A tyrosine on a helix lies at the center of this site, with basic side chains to one side and a run of acidic ones to the other. It belongs to a nucleotidyltransferase domain-containing protein from the Bacillus cereus group, and the binder is an antibody Fv.

Target sequence: MNEKAQKELHTLVKQITNTNQEVVKVILFGSYAYGSPNEDSDFDLCVLVNDTVENVREIRKQIHLSVYEIMETPIDLMVYQVSKFKARASNVVTLEYKIDKEGVVLHGEQ

Starting Fv: VH: EVQLVESGGGLIQPGGSLRLSCAASGLTISNYFMHWVRQAPGKGLEWVSVLRSGTTIRYADSVKGRFTISRNNSKNTLYLQMNSLRAEDTAIYYCARFGVQGNGSWGQGTLVTVSS VL: DIQMTQSPSSVSASVGDRVTITCRASQGISEFLAWYQQKPGKAPQLLIYAANKLNSGVPPRFSGSGSGTDFTLTITSLQPEDFASYYCQQADRRRRVTFGGGTKVEIK

Predicted complex (target, then binder):
């Protein structure tokens, strides 16, 4: 991953975590994490939020709005409560399993 | 207070060139997606171009290859270099920032007339 | 490119009327749809951002709704100052912008 993309991701993650206190973890997946991105590739971000969050769709919208003006490379957001993500990631045939095993953690622990 | 002030419009013959400027105050243009939008007399709004960075520049198909968007960060000024002008390029040209939380800004526009 | 189909192209209305303007996107867009008002000789002014949020200072008689591909601007009680042209606007993921063709709201 080139230096420009690394700087973009650092700036995006900092903005997300500073403006959305319920965010626990941010994981990069897809072409920028384990593929060969091109100039049309999006950042694929999996964002885990506290289980106390009831409206995940609204938090996803708020996260997207919080970074809209600063993001140059488009982002695809997947947002989960931590427990819901772990449940899905326990099944080896899911996308969440791959994200959990092969994704790049940008914020939070393991 | 954010202000965007366009200048450089005028009357030019077809095939000519013209450079528009947009001087900004109250915001640092290098931090935002900055746009040019035009409006031909009696017509609707037409997006022209956007600049964010050297790798994030887009043009409408109608101007691609003829127009170049750029900026000078030390002067906080956005530019539109217009080459190979055609009668269809006659319009008021606005520079703009499109906000997503009510924080957008438009200039008052500068008139470009392309006529023989 | 995403195309925005705005209708009607014009509407003749009286003070106090309810006016509805629609925009349809050629493919799904998220909530990043804006509505602008433009009076003759003036730059466009933002009315609605994020599909349904009023810009500061915009009267509550204006409202926006919709998601995905179909969006609506409603003026619930038209006032004399509302006779103007209205445009929807979207930006795609790469910040290419598309405006609707516009709607001229005229006094009857």
């Amino acid at each position: 991953m080139n230096e420009k993309a690394q700087k973009e991701l650092h700036t995006l993650v900092k903005q997300i975590t500073n403006t959305n206190q319920e965010v626990v973890k941010v994981i990069l997946f897809g072409s920028y994490a384990y593929g060969s991105p091109n100039e049309d590739s999006d950042f694929d971000l999996c964002v885990l939020v506290n289980d106390t969050v009831e409206n995940v769709r609204e938090i996803r919208k708020q996260i997207h709005l919080s970074v809209y003006e600063i993001m140059e490379t488009p982002i695809d957001l997947m947002v989960y409560q931590v427990s819901k993500f772990k449940a899905r990631a326990s099944n080896v045939v899911t996308l969440e399993y791959k994200i959990d095993k092969e994704g790049v953690v940008l914020h939070g622990e393991q | 207070e954010v202000q965007l002030v366009e200048s450089g419009g005028g009357l030019i013959q077809p095939g000519g060139s013209l450079r528009l400027s947009c001087a900004a105050s109250g915001l640092t243009i290098s931090n935002y997606f900055m746009h040019w939008v035009r409006q031909a007399p009696g017509k609707g709004l037409e997006w022209v171009s956007v600049l964010r960075s050297g790798t994030t520049i887009r043009y409408a198909d109608s101007v691609k290859g003829r127009f170049t968007i750029s900026r000078n960060n030390s002067k906080n000024t956005l530019y539109l270099q217009m080459n190979s002008l055609r009668a269809e390029d006659t319009a008021i040209y606005y520079c703009a920032r499109f906000g997503v939380q009510g924080n957008g800004s438009w200039g008052q526009g500068t008139l470009v007339t392309v006529s023989s | 490119d995403i195309q925005m189909t705005q209708s009607p192209s014009s509407v003749s209305a009286s003070v106090g009327d309810r006016v509805t303007i629609t925009c349809r996107a050629s493919q799904g867009i998220s909530e990043f749809l804006a509505w602008y008002q433009q009076k003759p000789g003036k730059a466009p002014q933002l009315l609605i951002y994020a599909a349904n949020k009023l810009n500061s200072g915009v009267p509550p008689r204006f409202s926006g709704s919709g998601s995905g591909t179909d969006f609506t601007l409603t003026i619930t009680s038209l006032q004399p100052e509302d006779f103007a042209s209205y445009y929807c606007q979207q930006a795609d993921r790469r910040r290419r912008v598309t405006f609707g063709g516009g709607t001229k709201v005229e006094i009857k």

Every structure and every effect on binding here is computed, not measured. Antibody residues carry H: or L: and are numbered sequentially along each chain, while target residues have no prefix. Each round edits the template, meaning the best design so far.

## Round 1: CDR-H3 and CDR-L3

Our calculations indicate that H:p.Val100Phe, L:p.Arg93Thr and L:p.Arg94Asp together strongly disfavor complex formation. In the template, H:Val100 rests against Leu65 and Tyr68, L:Arg93 forms salt bridges with Asp42 and Asp76, and L:Arg94 pairs with Asp42. The variant cannot be placed reliably. Removing two positive charges and adding a negative one beside these aspartates is a likely cause, though the bulkier phenylalanine may contribute.

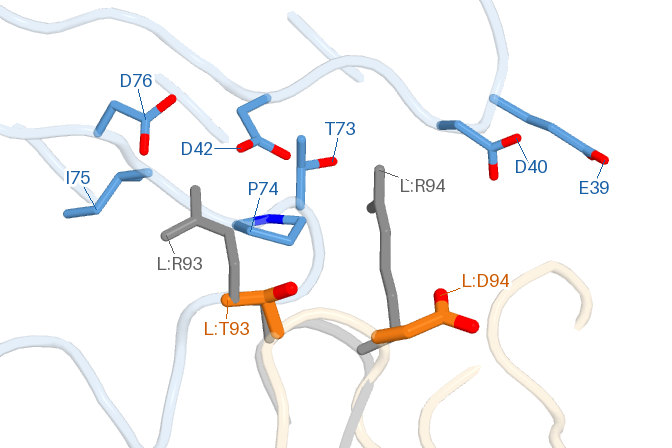
L:p.Arg93Thr and L:p.Arg94Asp laid onto the template's pose near Asp40, Asp42 and Asp76, with old side chains gray, new ones orange and target residues blue. These views use one predicted model apiece and draw its polar contacts as dashes; only those that persist from model to model count as bonds in the text.

## Round 2: Serine at L:95

The modelled interface after L:p.Arg95Ser is plausibly less stable. This CDR-L3 arginine lies against Tyr68 and hydrogen bonds to the backbones of Tyr68 and Met71. Serine is probably too short to do the same, although the variant gives no dependable pose to check.

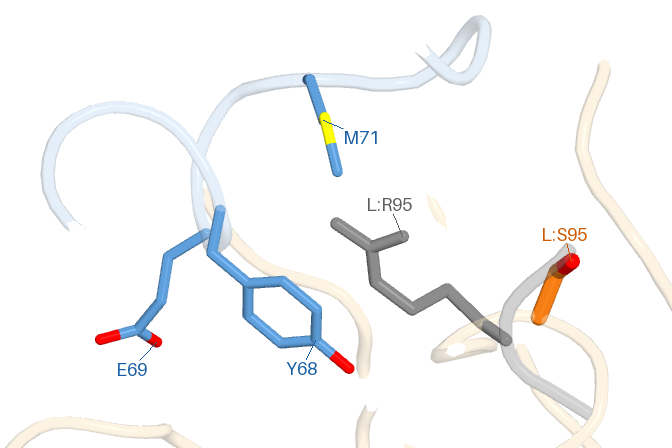
L:p.Arg95Ser laid onto the template's pose, beside Tyr68, Glu69 and Met71.

## Round 3: Two CDR-L3 arginines

As a result of L:p.Arg93Tyr and L:p.Arg95Gln, predicted affinity decreases. Both replacements can hydrogen bond, but neither offers a positive charge to the acidic patch. The pose is again uncertain, and the starting design remains the template.

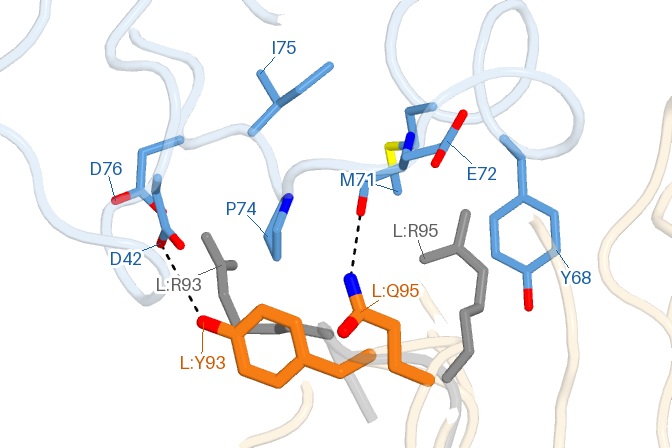
L:p.Arg93Tyr and L:p.Arg95Gln with Asp42, Tyr68, Met71 and Asp76.

## Round 4: CDR-L1 and CDR-L2

The pair L:p.Ser30Tyr and L:p.Asn52Asp, compared with the template, is predicted to enhance affinity. Neither original residue has a consistent partner. L:Tyr30 now reaches Arg60 and His64 and hydrogen bonds to Asp76, while L:Asp52 forms a salt bridge with Lys61. Either the longer reach or the matched charge could account for the gain, and both edits enter the template.

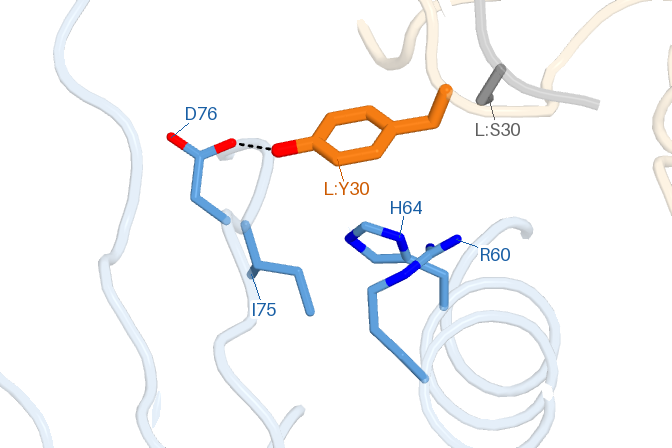
L:p.Ser30Tyr with Arg60, His64, Ile75 and Asp76.

## Round 5: Both ends of CDR-H3

Should H:p.Arg97Ser and H:p.Asn103Gly be adopted, the target is expected to be held about equally tightly. The salt bridge from H:Arg97 to Glu69 disappears, as does the glancing contact of H:Asn103. New hydrogen bonds may compensate, from the H:Val100 backbone to Glu69 and from H:Gln101 to the Leu65 backbone. The template is unchanged.

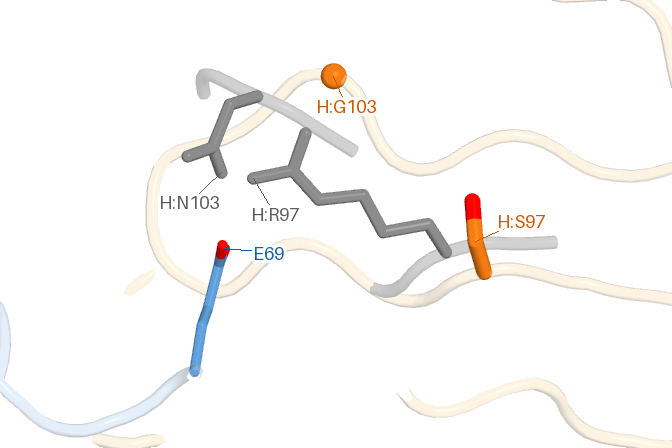
H:p.Arg97Ser and H:p.Asn103Gly beside Glu69.

## Round 6: CDR-H3 and CDR-L1

With the template as the baseline, combining H:p.Val100Pro, L:p.Tyr30Leu and L:p.Glu31Asp lowers predicted affinity. The proline keeps Tyr68 but trades Leu65 for Glu69. L:Leu30 still meets His64, but loses Arg60 and has no hydroxyl for Asp76. These changes apparently outweigh the extra salt bridge from L:Asp31 to Arg57, and all three edits are dropped.

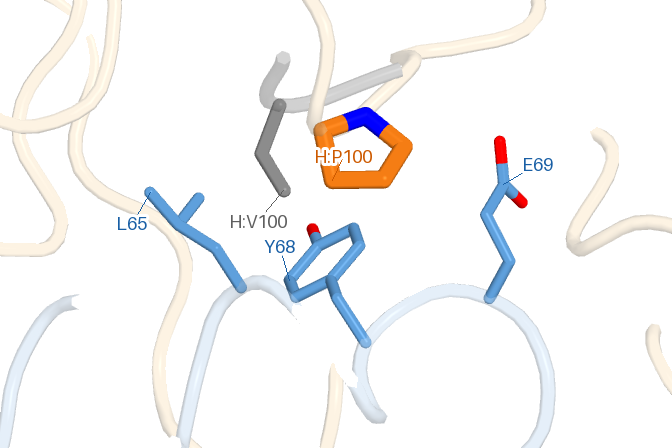
H:p.Val100Pro with Leu65, Tyr68 and Glu69.

## Round 7: Three basic residues

Our calculations indicate that H:p.Arg97Asn, L:p.Lys53Arg and L:p.Arg95His are together roughly neutral toward complex formation. The bridge to Glu69 is lost again, and L:Arg53 leaves a positive charge near Lys61, just as lysine does. L:Arg95, which pairs with Asp42 in this template, gives way to a histidine resting on Pro74. Nothing is carried forward.

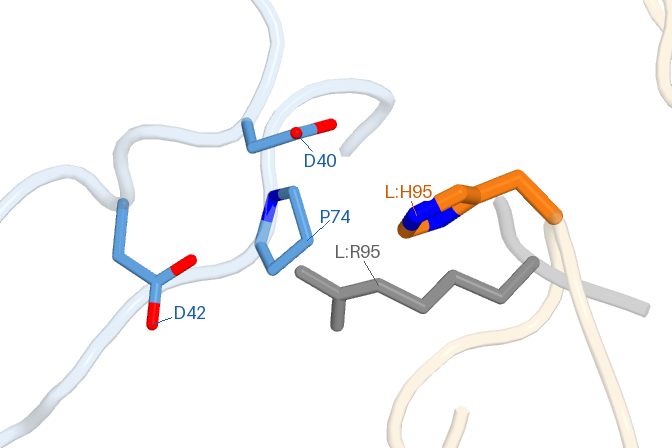
L:p.Arg95His with Asp40, Asp42 and Pro74.

## Round 8: Hydrophobic residues in CDR-L3

After L:p.Arg93Leu and L:p.Arg94Met, the computed interface is plausibly less stable. Here the arginines only graze Pro74 and Glu72, whereas leucine nestles against Met71 and Pro74, and methionine against Tyr68. The contacts therefore do not explain the result. Weaker long-range attraction to the acidic patch is one possibility, and the template keeps its arginines.

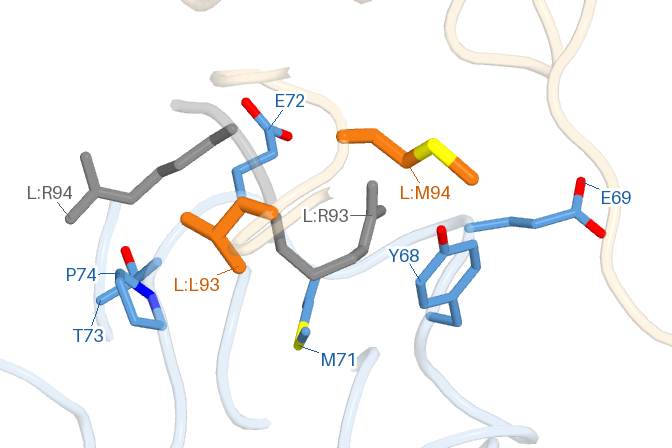
L:p.Arg93Leu and L:p.Arg94Met near Tyr68, Met71 and Pro74, with the template laid onto the new pose.

## Round 9: Aspartate in CDR-H2

As a result of H:p.Ser53Asp, predicted affinity roughly holds. A hydrogen bond to Glu72 gives way to two neighboring negative charges, which would ordinarily carry a cost. Water may screen them, or small packing shifts in the light chain may offset them. The serine stays.

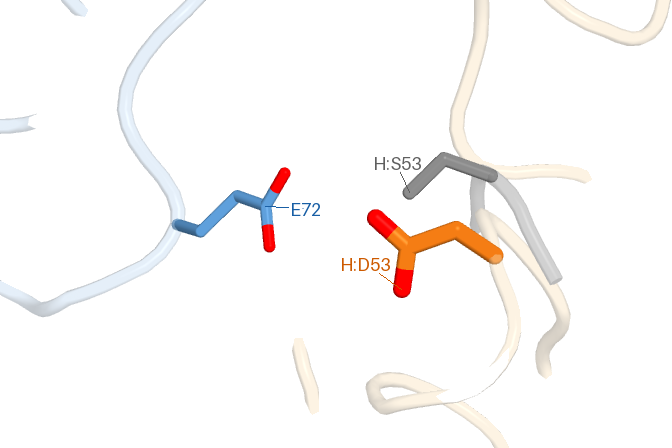
H:p.Ser53Asp beside Glu72, with the template laid onto the new pose.

## Round 10: Tyrosine in CDR-L2

L:p.Asp52Tyr, compared with the template, is predicted to more or less preserve affinity. The salt bridge to Lys61 goes, and the tyrosine merely brushes Glu58, but L:Lys53 also stops crowding Lys61. The bridge looks dispensable, which hints that L:Tyr30 matters more in round 4. The template retains L:Asp52.

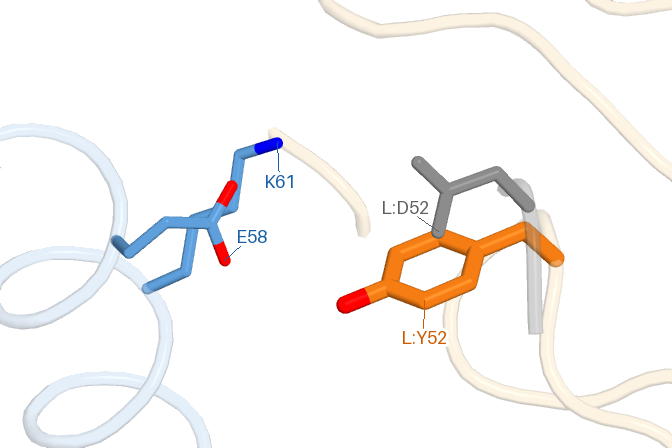
L:p.Asp52Tyr with Glu58 and Lys61.

## Round 11: CDR-H3 and CDR-L2

Should H:p.Phe98Trp, L:p.Asp52Gly and L:p.Lys53Arg be adopted, the predicted grip on the target stays about the same. Either aromatic at H:98 makes only marginal contact. Glycine gives up the Lys61 bridge while L:Arg53 avoids that lysine's charge, so lost attraction and relieved repulsion may cancel. These edits are set aside.

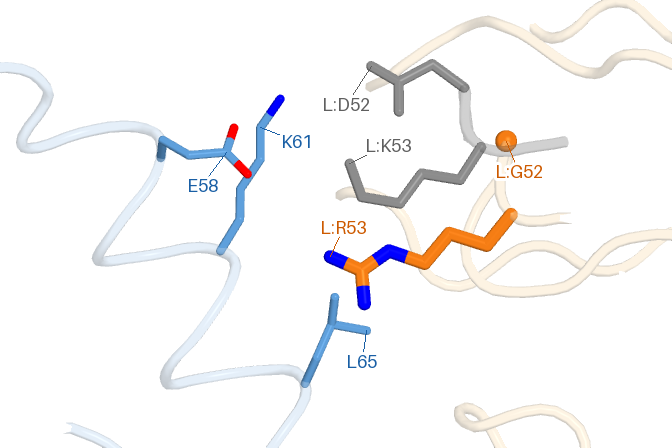
L:p.Asp52Gly and L:p.Lys53Arg with Glu58, Lys61 and Leu65.

## Round 12: Around the target's tyrosine

With the template as the baseline, combining L:p.Phe32Leu, L:p.Ala91Pro and L:p.Arg95His raises computed affinity. The smaller L:Leu32 keeps His64 but releases Tyr68 and Met71. L:Pro91 adds packing against Tyr68, and L:His95 exchanges the arginine's Asp42 bridge for packing and a hydrogen bond with Tyr68, plus a bond to the Met71 backbone. L:Arg93 also regains Asp76.

The same histidine sits on Pro74 in round 7, so its fit around Tyr68 probably depends on its neighbors. All three edits join the template.

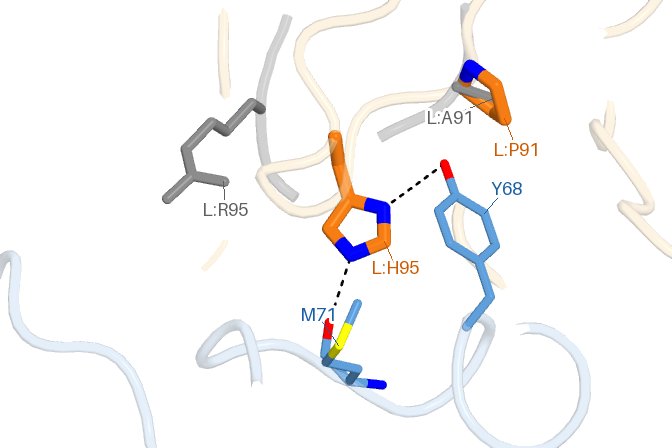
L:p.Ala91Pro and L:p.Arg95His near Tyr68 and Met71, with the previous template laid onto the new pose.

## Round 13: Threonine in CDR-L1

Our calculations indicate that L:p.Ile29Thr strongly favors complex formation. Neither residue makes lasting contact with the target, so the effect appears indirect. Next door, L:Tyr30 leaves Arg60 and settles against Tyr68 and Met71, while H:Val100 picks up Glu69. A smaller, polar side chain may let the loop reseat, though other contacts are lost and the size of the gain is not fully explained. The edit is kept.

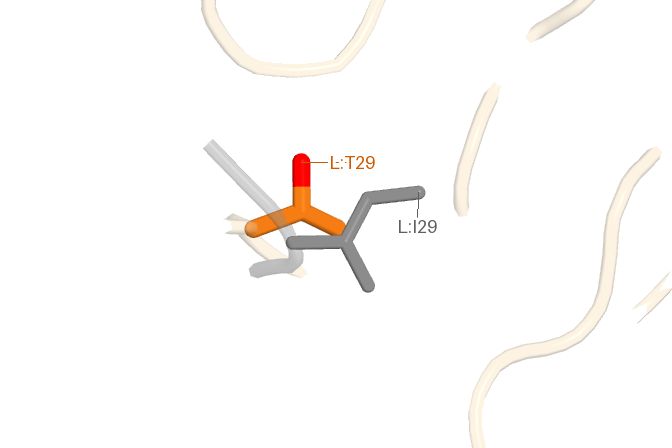
L:p.Ile29Thr, with no target residue near enough to be drawn.

## Round 14: CDR-L1 and CDR-L3

The predicted interface after L:p.Leu32Asn, L:p.Arg93Tyr and L:p.His95Val is plausibly far less stable. Asparagine loses the packing that L:Leu32 now makes with Leu65 and Tyr68. L:Tyr93 finds no partner where arginine bridges Asp42 and Asp76. L:Val95 touches Pro74 but cannot supply histidine's hydrogen bonds. Disturbing the Tyr68 contacts and the charge pairs at once may explain the size of the drop, and the template stands.

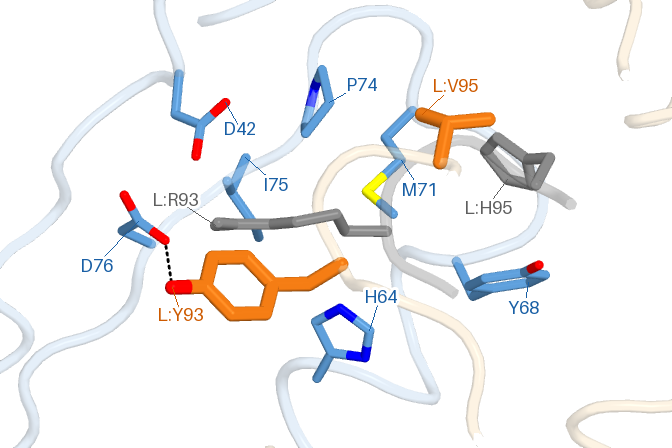
L:p.Arg93Tyr and L:p.His95Val with Asp42, Tyr68, Met71, Pro74 and Asp76.

## Round 15: CDR-L2 and CDR-L3

As a result of L:p.Ala51Val and L:p.Arg93Lys, modelled affinity essentially holds. Valine, like alanine, only skims Lys61. L:Lys93 misses Asp76 but keeps the Asp42 bridge and Pro74 contact, suggesting that positive charge matters more here than arginine's shape. Neither edit is retained.

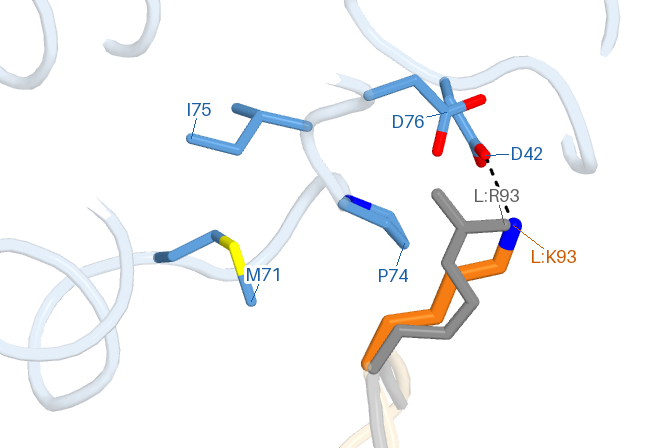
L:p.Arg93Lys with Asp42, Pro74 and Asp76.

## What the target wants

The best design overall comes from round 13 and is predicted to bind far better than the start. It carries L:p.Ile29Thr, L:p.Ser30Tyr, L:p.Phe32Leu, L:p.Asn52Asp, L:p.Ala91Pro and L:p.Arg95His.

Final Fv: VH: EVQLVESGGGLIQPGGSLRLSCAASGLTISNYFMHWVRQAPGKGLEWVSVLRSGTTIRYADSVKGRFTISRNNSKNTLYLQMNSLRAEDTAIYYCARFGVQGNGSWGQGTLVTVSS VL: DIQMTQSPSSVSASVGDRVTITCRASQGTYELLAWYQQKPGKAPQLLIYAADKLNSGVPPRFSGSGSGTDFTLTITSLQPEDFASYYCQQPDRRHRVTFGGGTKVEIK

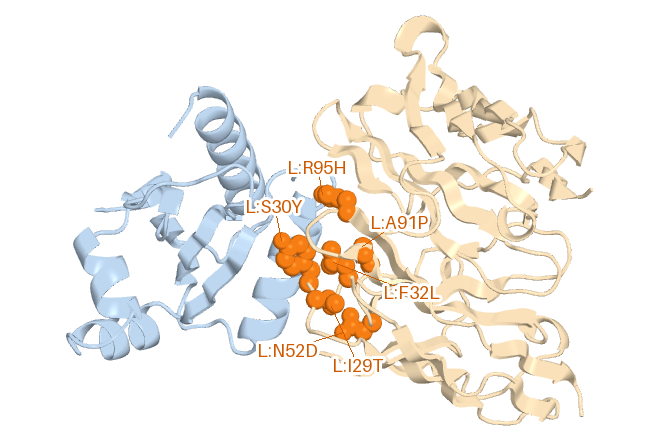
The whole final complex, with the target pale blue, the binder pale orange and side chains that differ from the start as orange spheres.

The predictions favor surrounding Tyr68 with close packing and hydrogen bonds, supplied here by L:Tyr30, L:Leu32, L:Pro91, L:His95 and H:Val100. Behind them they favor threonine at L:29, the only gain traced to a single edit. They also favor positive side chains facing Asp40, Asp42 and Asp76: arginine or lysine at L:93 and probably arginine at L:94, although neither position is edited alone.

The charge pairs from H:Arg97 to Glu69 and from L:Asp52 to Lys61 look negotiable, as does the hydrogen bond from H:Ser53 to Glu72. What the predictions argue against is making L:93 and L:94 neutral or acidic, even for extra packing, and placing a short side chain at L:95 that cannot reach Tyr68 and the Met71 backbone.